# Editing a minibinder against ribonuclease P

The target was ribonuclease P from Heteroderinae, possibly a single domain of it.

Target sequence: MMEKRRWRASQGGMEPGKVHKLTVNLEFGGVRVERFTFEDFQALVDSAIGRVLGTSAPTYAVCSFDGHAMRGALLADGADLHILWAALSVYGMHFEQPMAFHLYSVHKQRQIE

Starting binder: ELVDVEPKDEKEAYMLDVELIGYAIWDERIPKRWGFSKEEMEEIEKLIEELKNAKSEEELKKKAFEVRSKLRKTYYKNNLQ

A model of the two together, with the target as the first chain:
């Protein structure tokens, strides 16, 4: 059966074997969060992926965080983006504080030859 | 030289959001780990299909939230934190 999956042209930024950048916005509910740093973002992402996916989580690297925009990014293989996003998307609590990741963008990182 | 292809807008972000979830729920790494039943996966996929028929950006946003909420609820039901 060849009609098992339905995907859109918009997935064109996801290629196996190519590094992609997943950029997300971070939103906190409840008590106001002060001074959220790159290291805090790194820890939050590591917790989300580690708790949801465990030791078989795909490789990723947190590469940036803008505390003003509350926006950060991860690098990963295109084949793993959907797994990483699913894990981030279900994570909703950090140290008793409601939170959510929102997808901002996905970009393929490629070199000009 | 690395070249980033800039995303377009919020609508494209919502569509990409749910398409990645659609890929994820059919990836064996997610269903096996999270214990999703076939029925649960089909329910989420149905919501994703409904989102494709959204008539406005506001409806698209609401539908995308429904997909995320269903996925999250299913995860927590099967995986007590």
């Amino acid at each position: 059966m060849m009609e098992k999956r339905r995907w859109r042209a918009s997935q064109g930024g996801m290629e196996p074997g190519k590094v992609h950048k997943l950029t997300v916005n971070l939103e906190f509910g409840g008590v106001r969060v002060e001074r959220f740093t790159f290291e805090d973002f790194q820890a939050l992402v590591d917790s989300a992926i580690g708790r949801v996916l465990g030791t078989s989580a795909p490789t990723y690297a947190v590469c940036s965080f803008d505390g003003h925009a509350m926006r950060g990014a991860l690098l990963a293989d295109g084949a793993d983006l959907h797994i990483l996003w699913a894990a981030l998307s279900v994570y909703g609590m950090h140290f008793e504080q409601p939170m959510a990741f929102h997808l901002y963008s996905v970009h393929k990182q490629r070199q000009i030859e | 030289e690395l070249v980033d292809v800039e995303p377009k807008d919020e609508k494209e972000a919502y569509m990409l959001d749910v398409e990645l979830i659609g890929y994820a729920i059919w990836d064996e790494r997610i269903p096996k780990r999270w214990g999703f039943s076939k029925e649960e996966m089909e329910e989420i996929e149905k919501l994703i299909e409904e989102l494709k028929n959204a008539k406005s950006e506001e409806e698209l946003k609401k539908k995308a939230f429904e997909v995320r909420s269903k996925l999250r609820k299913t995860y927590y039901k099967n995986n007590l934190q």

All structures and effects on binding described here were computed, and none has been tested experimentally.

Variant 1. Computationally, the binder carrying D4H+L16F+I30N bound far less favorably than the running best, the starting design. Binder Asp4 had formed a salt bridge with target Lys21 and a hydrogen bond with Gln109. Binder Leu16 had rested against target Leu103 and Val106, and binder Ile30 against target Ile83. The variant could not be placed reliably, and no single edit could be blamed.

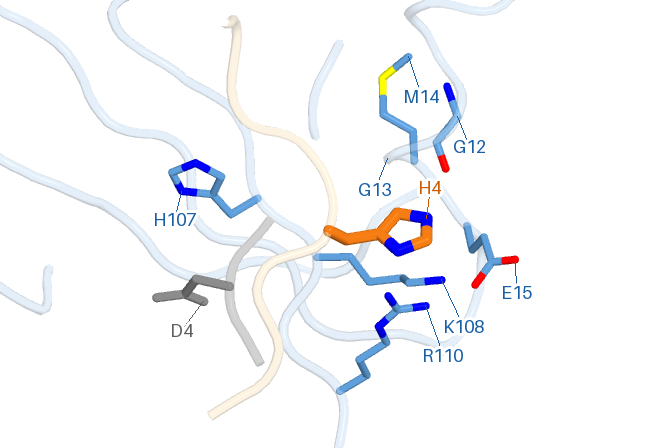
D4H laid onto the earlier pose near target Met14, His107 and Lys108, with the old side chain gray, the new one orange and target residues blue. Dashes in these pictures mark polar contacts in a single prediction; only those that persist from model to model count as bonds in the text.

Variant 2. With D27Q, the predicted interaction was severely undermined. Aspartate in this binder loop had hydrogen-bonded to target His82 and lain against both it and Ile83. The longer, neutral glutamine gave no dependable model of the complex, suggesting that length or charge mattered here.

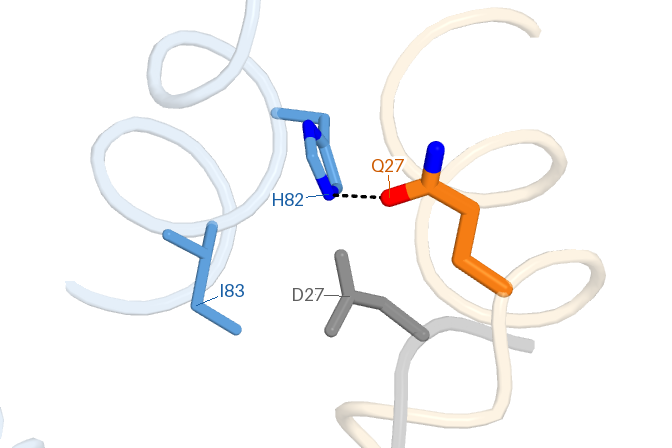
D27Q beside target His82 and Ile83.

Variant 3. The predicted outcome for R72Y, against the running best, was a large loss. Arginine in the binder's fourth helix had hydrogen-bonded to the backbone of target Ser89 and touched Val90. Tyrosine instead met target Tyr91, Gly92 and Met93, and the binder shifted. A rigid ring probably could not reproduce arginine's flexible reach to the backbone.

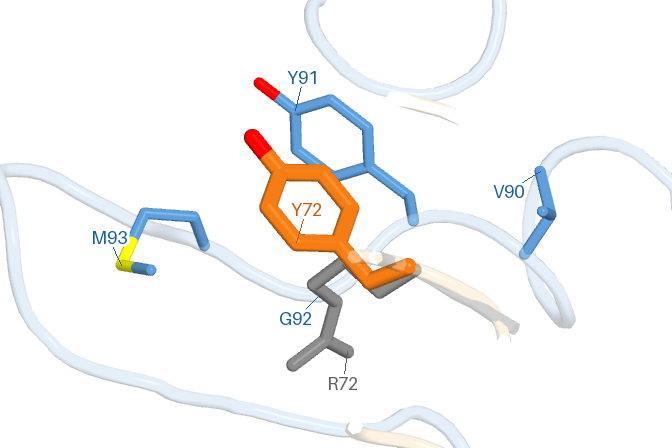
R72Y near target Val90, Tyr91, Gly92 and Met93, with the old binder laid onto the new pose.

Variant 4. Following L71Y, the modelled complex showed impaired binding. Leucine had packed against target Val90. Tyrosine kept that contact and added Ala86, but binder Trp34 lost touch with target Ala87. The larger ring may have crowded a hydrophobic patch that was already filled.

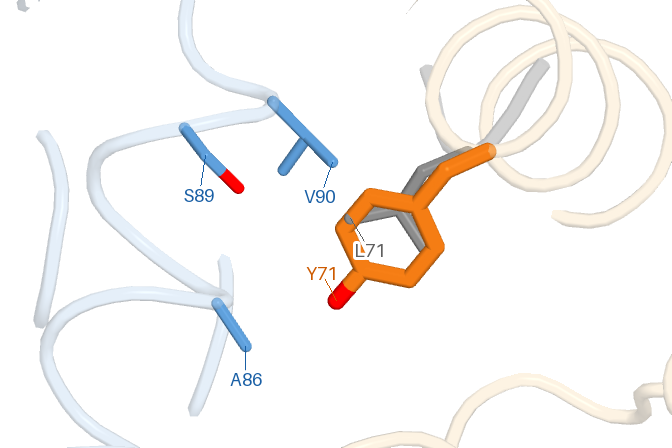
L71Y beside target Ala86, Ser89 and Val90.

Variant 5. Edited by L20Q, the binder was expected to bind less strongly. Leucine in its first helix had sat among target Met14, His82 and Trp85, and glutamine retained only the latter two. A polar amide is costly to bury, which probably made it a poor match for these sulfur-containing and aromatic neighbors.

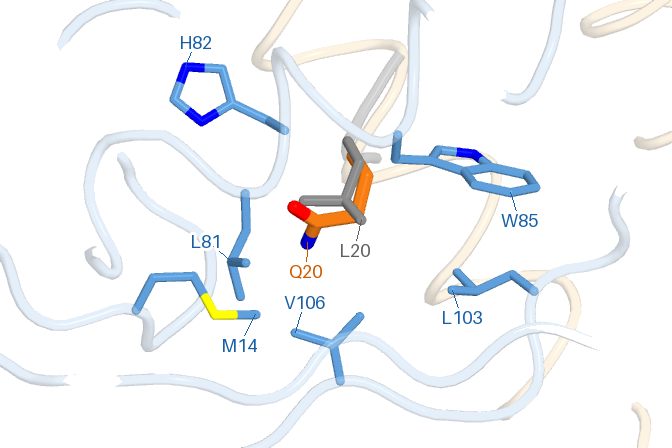
L20Q among target Met14, His82 and Trp85.

Variant 6. Taken alone, R68M gave a variant predicted to bind less tightly than the running best. Arginine in the binder's fourth helix had lain against target Trp85 and Ser89 and hydrogen-bonded to the backbones of Ser89 and Phe101. Methionine only grazed Trp85 and Ser89. Its side chain cannot donate hydrogen bonds, a likely reason for the decline.

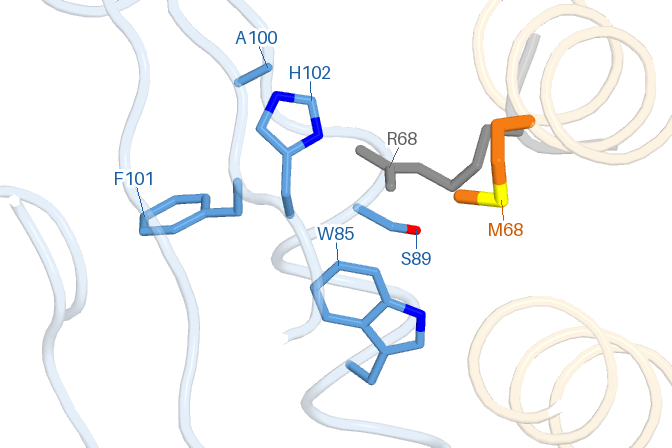
R68M near target Trp85, Ser89 and Phe101.

Variant 7. In the calculations, the binder carrying D27T compared very unfavorably with the running best. Threonine hardly reached target His82, giving up aspartate's hydrogen bond and its contact with Ile83. With both a longer and a short, branched neutral residue faring badly, the position appeared to need aspartate's particular charge and geometry.

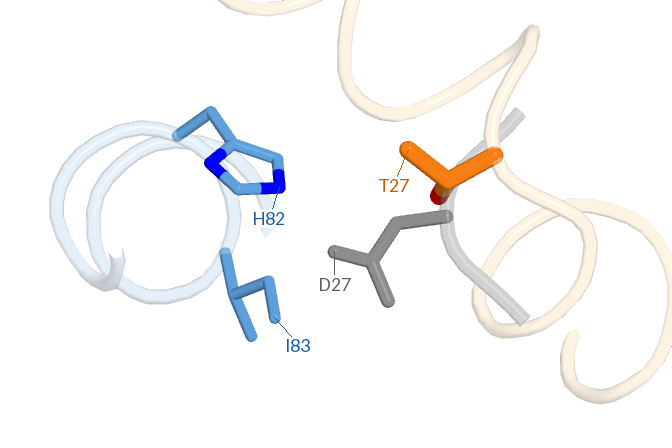
D27T beside target His82 and Ile83.

Variant 8. Under E19R+A24S+I30V, the modelled interaction was greatly weakened. Binder Glu19 had touched target Arg8 and hydrogen-bonded to Ser10, whereas arginine only brushed Trp7 and Ser10. Binder Ser24 and Val30 kept their predecessors' contacts with target His82 and Ile83, respectively. Reversing a charge near the target's basic N-terminal segment was a plausible cause, though it was not isolated.

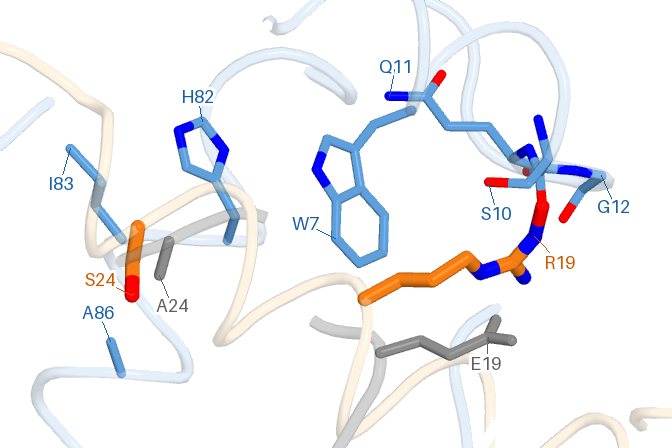
E19R and A24S near target Trp7, Ser10 and His82.

Variant 9. For D17R, the computed outcome was a loss. In the binder's first helix, arginine preserved aspartate's packing against target Trp85 and Leu103 and the backbone hydrogen bond to Trp85. However, the side-chain hydrogen bond to Trp85 disappeared and the binder moved. The site seemed to prefer a short hydrogen-bond acceptor to a long cation.

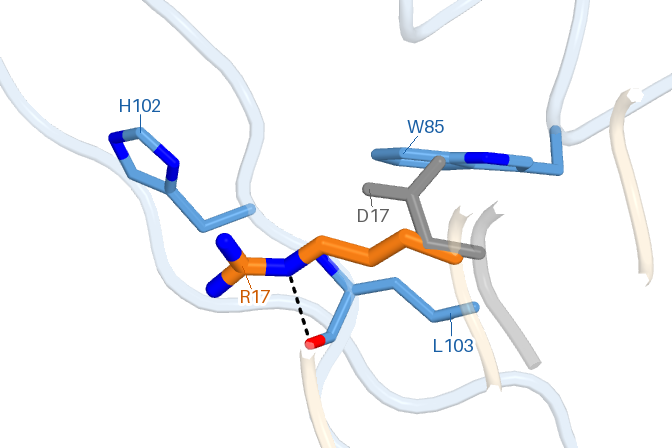
D17R beside target Trp85, His102 and Leu103.

Variant 10. After E6Y+R68E+Y75R, the complex showed much poorer predicted binding. Binder Tyr6 gained packing and a backbone hydrogen bond with target Val106, where glutamate had only skimmed His107. But binder Glu68 lost arginine's hold on the target, and binder Arg75 kept only Val52 of tyrosine's target partners, Val52 and Val90. These losses may together have outweighed the gain.

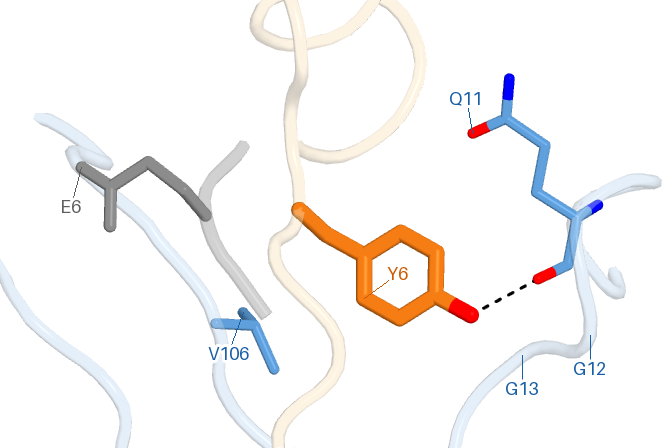
E6Y near target Gly12, Gly13 and Val106, with the old binder laid onto the new pose.

Variant 11. With the edit A24V, the binder was predicted to bind far less strongly. Alanine in its first helix had sat directly against target His82, and valine yielded no trustworthy placement. There was probably no room for a branched side chain, and valine also favors helices less than alanine does.

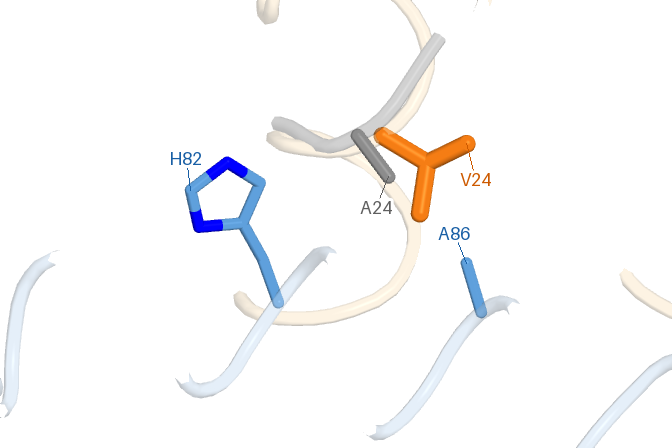
A24V beside target His82 and Ala86.

Variant 12. On its own, E6W was expected to leave binding about as tight as in the running best. Unlike glutamate, tryptophan in this binder loop packed against target Gly12, Gly13, Met14 and Val106, hydrogen-bonding to the Gly12 and Val106 backbones. Meanwhile, the binder's N-terminal strand rearranged its contacts and lost the salt bridge to target Lys21. Gains and losses apparently cancelled.

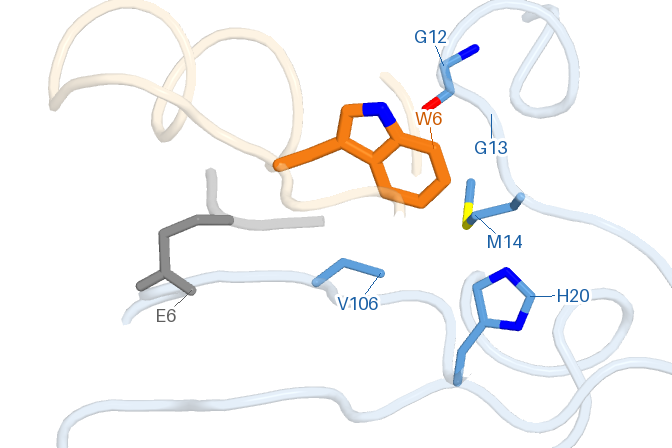
E6W near target Gly12, Met14 and Val106, with the old binder laid onto the new pose.

Variant 13. Computationally, the binder carrying D4H+I21F+R72Q fared far worse than the running best. The edits removed the acid paired with target Lys21, enlarged a residue that just reached target Trp85 and Ser89, and shortened the hydrogen-bond donor to Ser89. No reliable complex emerged. D4H had also appeared in variant 1, but never alone, so its share remained uncertain.

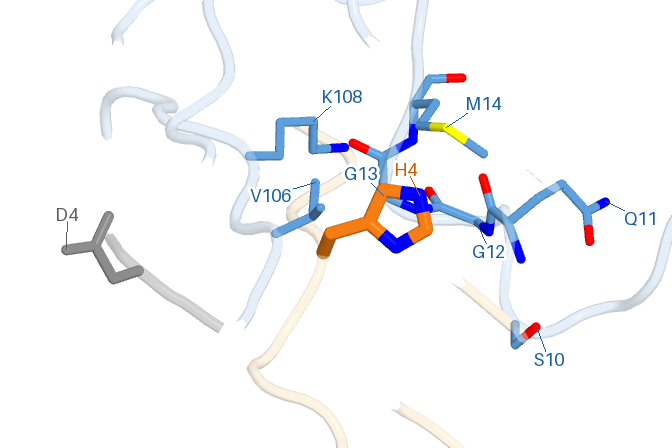
D4H laid onto the earlier pose near target Met14, Val106 and Lys108.

Variant 14. Through K8E, the predicted interaction was reinforced, and this became the running best. Neither lysine nor glutamate in this binder loop made a lasting target contact, and binder Val5 and Pro7 even lost their contacts with target His107. The contacts did not explain the gain, although long-range attraction to the target's basic residues was possible.

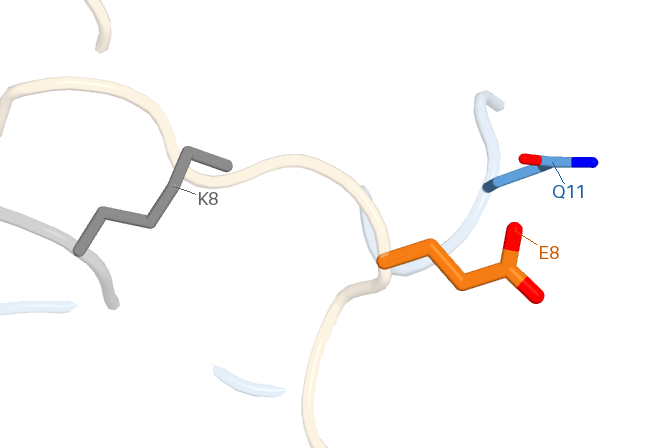
K8E near target Gln11, with the old binder laid onto the new pose.

Variant 15. The modelled outcome for E45Q+R68K+S69I, relative to the K8E design, was a gain, and all three edits were carried forward. Binder Gln45 gave up glutamate's salt bridge to target Arg5, and position 69 stayed out of steady contact. Binder Lys68 hydrogen-bonded to target Ser89 in place of arginine's bonds to the Ser89 and Phe101 backbones. Binder Ile21 also settled against target Trp85 and Ala86. That packing may have helped, but no edit could be credited individually.

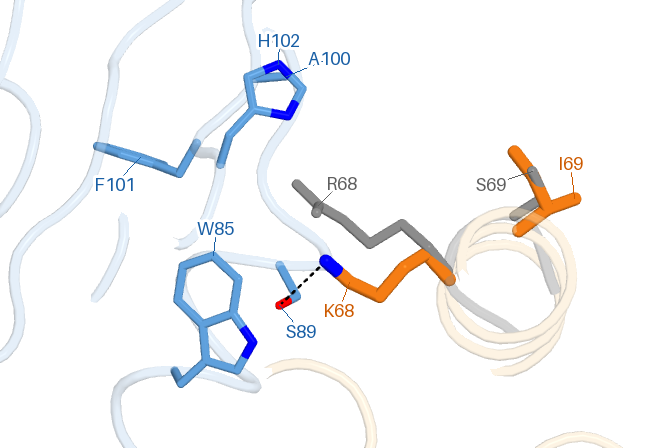
R68K and S69I near target Trp85, Ser89 and Phe101.

Variant 16. Following V3I+R33G+W34M, predicted binding was badly impaired. Binder Ile3 lost valine's backbone pairing with target Arg110 and its packing on Ile112. In the binder's second helix, Gly33 lost arginine's hydrogen bond to the target Leu53 backbone. Binder Met34 kept target Val52, Ala86 and Val90, but not tryptophan's contacts with Leu53 and Ala87 or its hydrogen bond to the Val52 backbone. Any of these losses could have contributed.

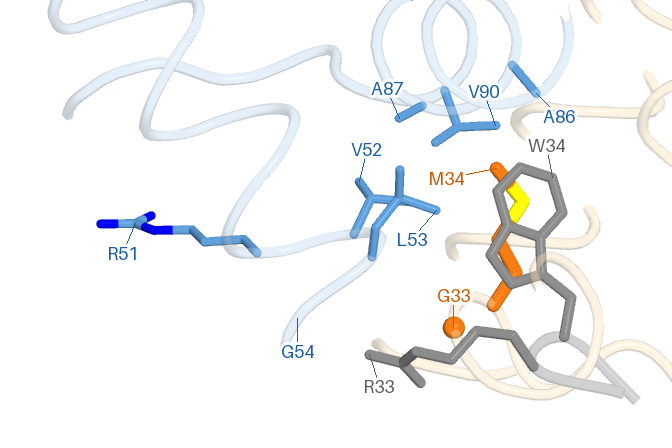
W34M and R33G near target Val52, Leu53, Ala87 and Val90.

Variant 17. Once edited by E1S, the binder was expected to bind more strongly, and it became the running best. Serine kept glutamate's backbone pairing with target Ile112 and added a hydrogen bond from its own backbone to Gln111. The smaller residue may have let the end of the strand sit more closely.

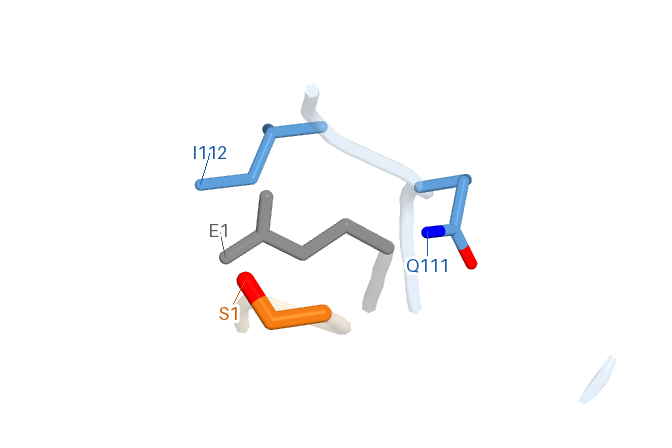
E1S beside target Gln111 and Ile112.

Variant 18. Taken as a whole, the D17S+Y23E+L51A variant was predicted to bind about as tightly as the running best and was not kept. Binder Ser17 preserved aspartate's hydrogen bond to target Trp85, and position 51 made no stable target contact. Binder Glu23 retained target His82 but lost tyrosine's contacts with Arg8 and Met14. The binder shifted, and its Lys68 gained hydrogen bonds to target Phe101 and His102, perhaps compensating.

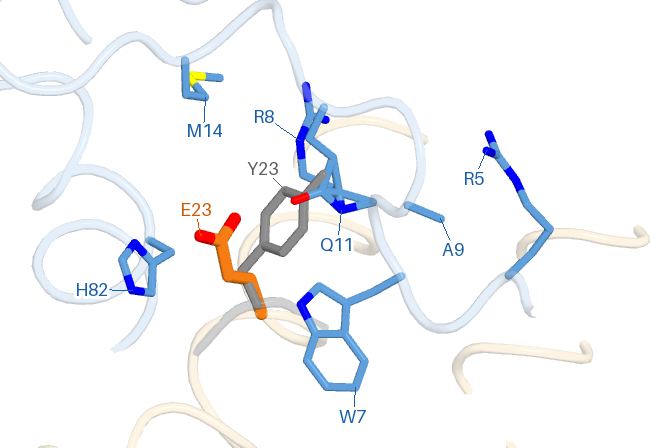
Y23E near target Arg8, Met14 and His82.

Variant 19. In the calculations, the binder carrying M15V bound comparably to the running best, which stayed in place. Methionine in the binder's first helix had touched target Trp7, while the shorter valine made no persistent contact. That interaction apparently contributed little.

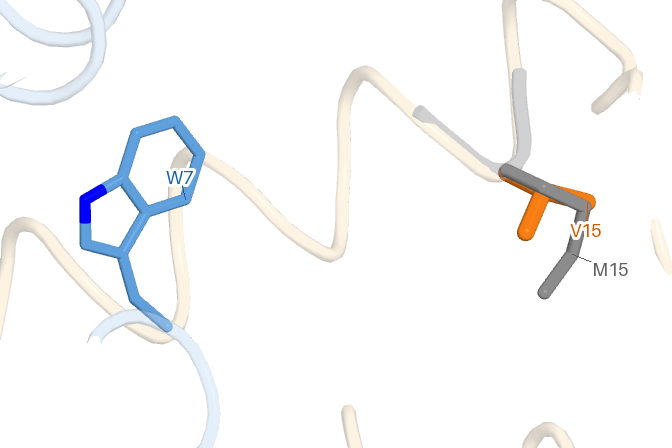
M15V near target Trp7.

The best design overall was variant 17, carrying E1S+K8E+E45Q+R68K+S69I. It had a confidently modelled interface and was predicted to bind far better than the starting design.

Final binder: SLVDVEPEDEKEAYMLDVELIGYAIWDERIPKRWGFSKEEMEEIQKLIEELKNAKSEEELKKKAFEVKIKLRKTYYKNNLQ

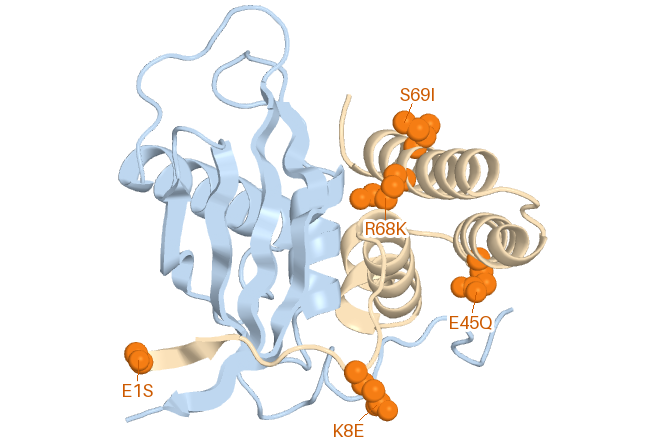
The final complex, with the target pale blue, the binder pale orange and side chains that differ from the start shown as orange spheres.

The predictions favored a binder that closely covered the target helix running from His82 to Val90. Around target His82 and Trp85, the binder did best with hydrophobic leucine at position 20, small alanine at 24 and aspartate at 27. Position 17 suited a short hydrogen-bond acceptor, with serine tolerated in combination. Target Ser89 favored long, positively charged donors on the binder: arginine or lysine at 68 and arginine at 72. Binder Leu71, Trp34 and Tyr75 covered the hydrophobic patch around target Val52 and Val90, though the latter two were changed only alongside other edits.

The predictions also favored pairing the binder's N-terminal strand with target Lys108 to Ile112, with serine at binder position 1, and glutamate over lysine at position 8. They argued against extra bulk at binder positions 24 and 71, a polar amide at 20, arginine at 17, neutral replacements at 27, and methionine at 68 or tyrosine at 72.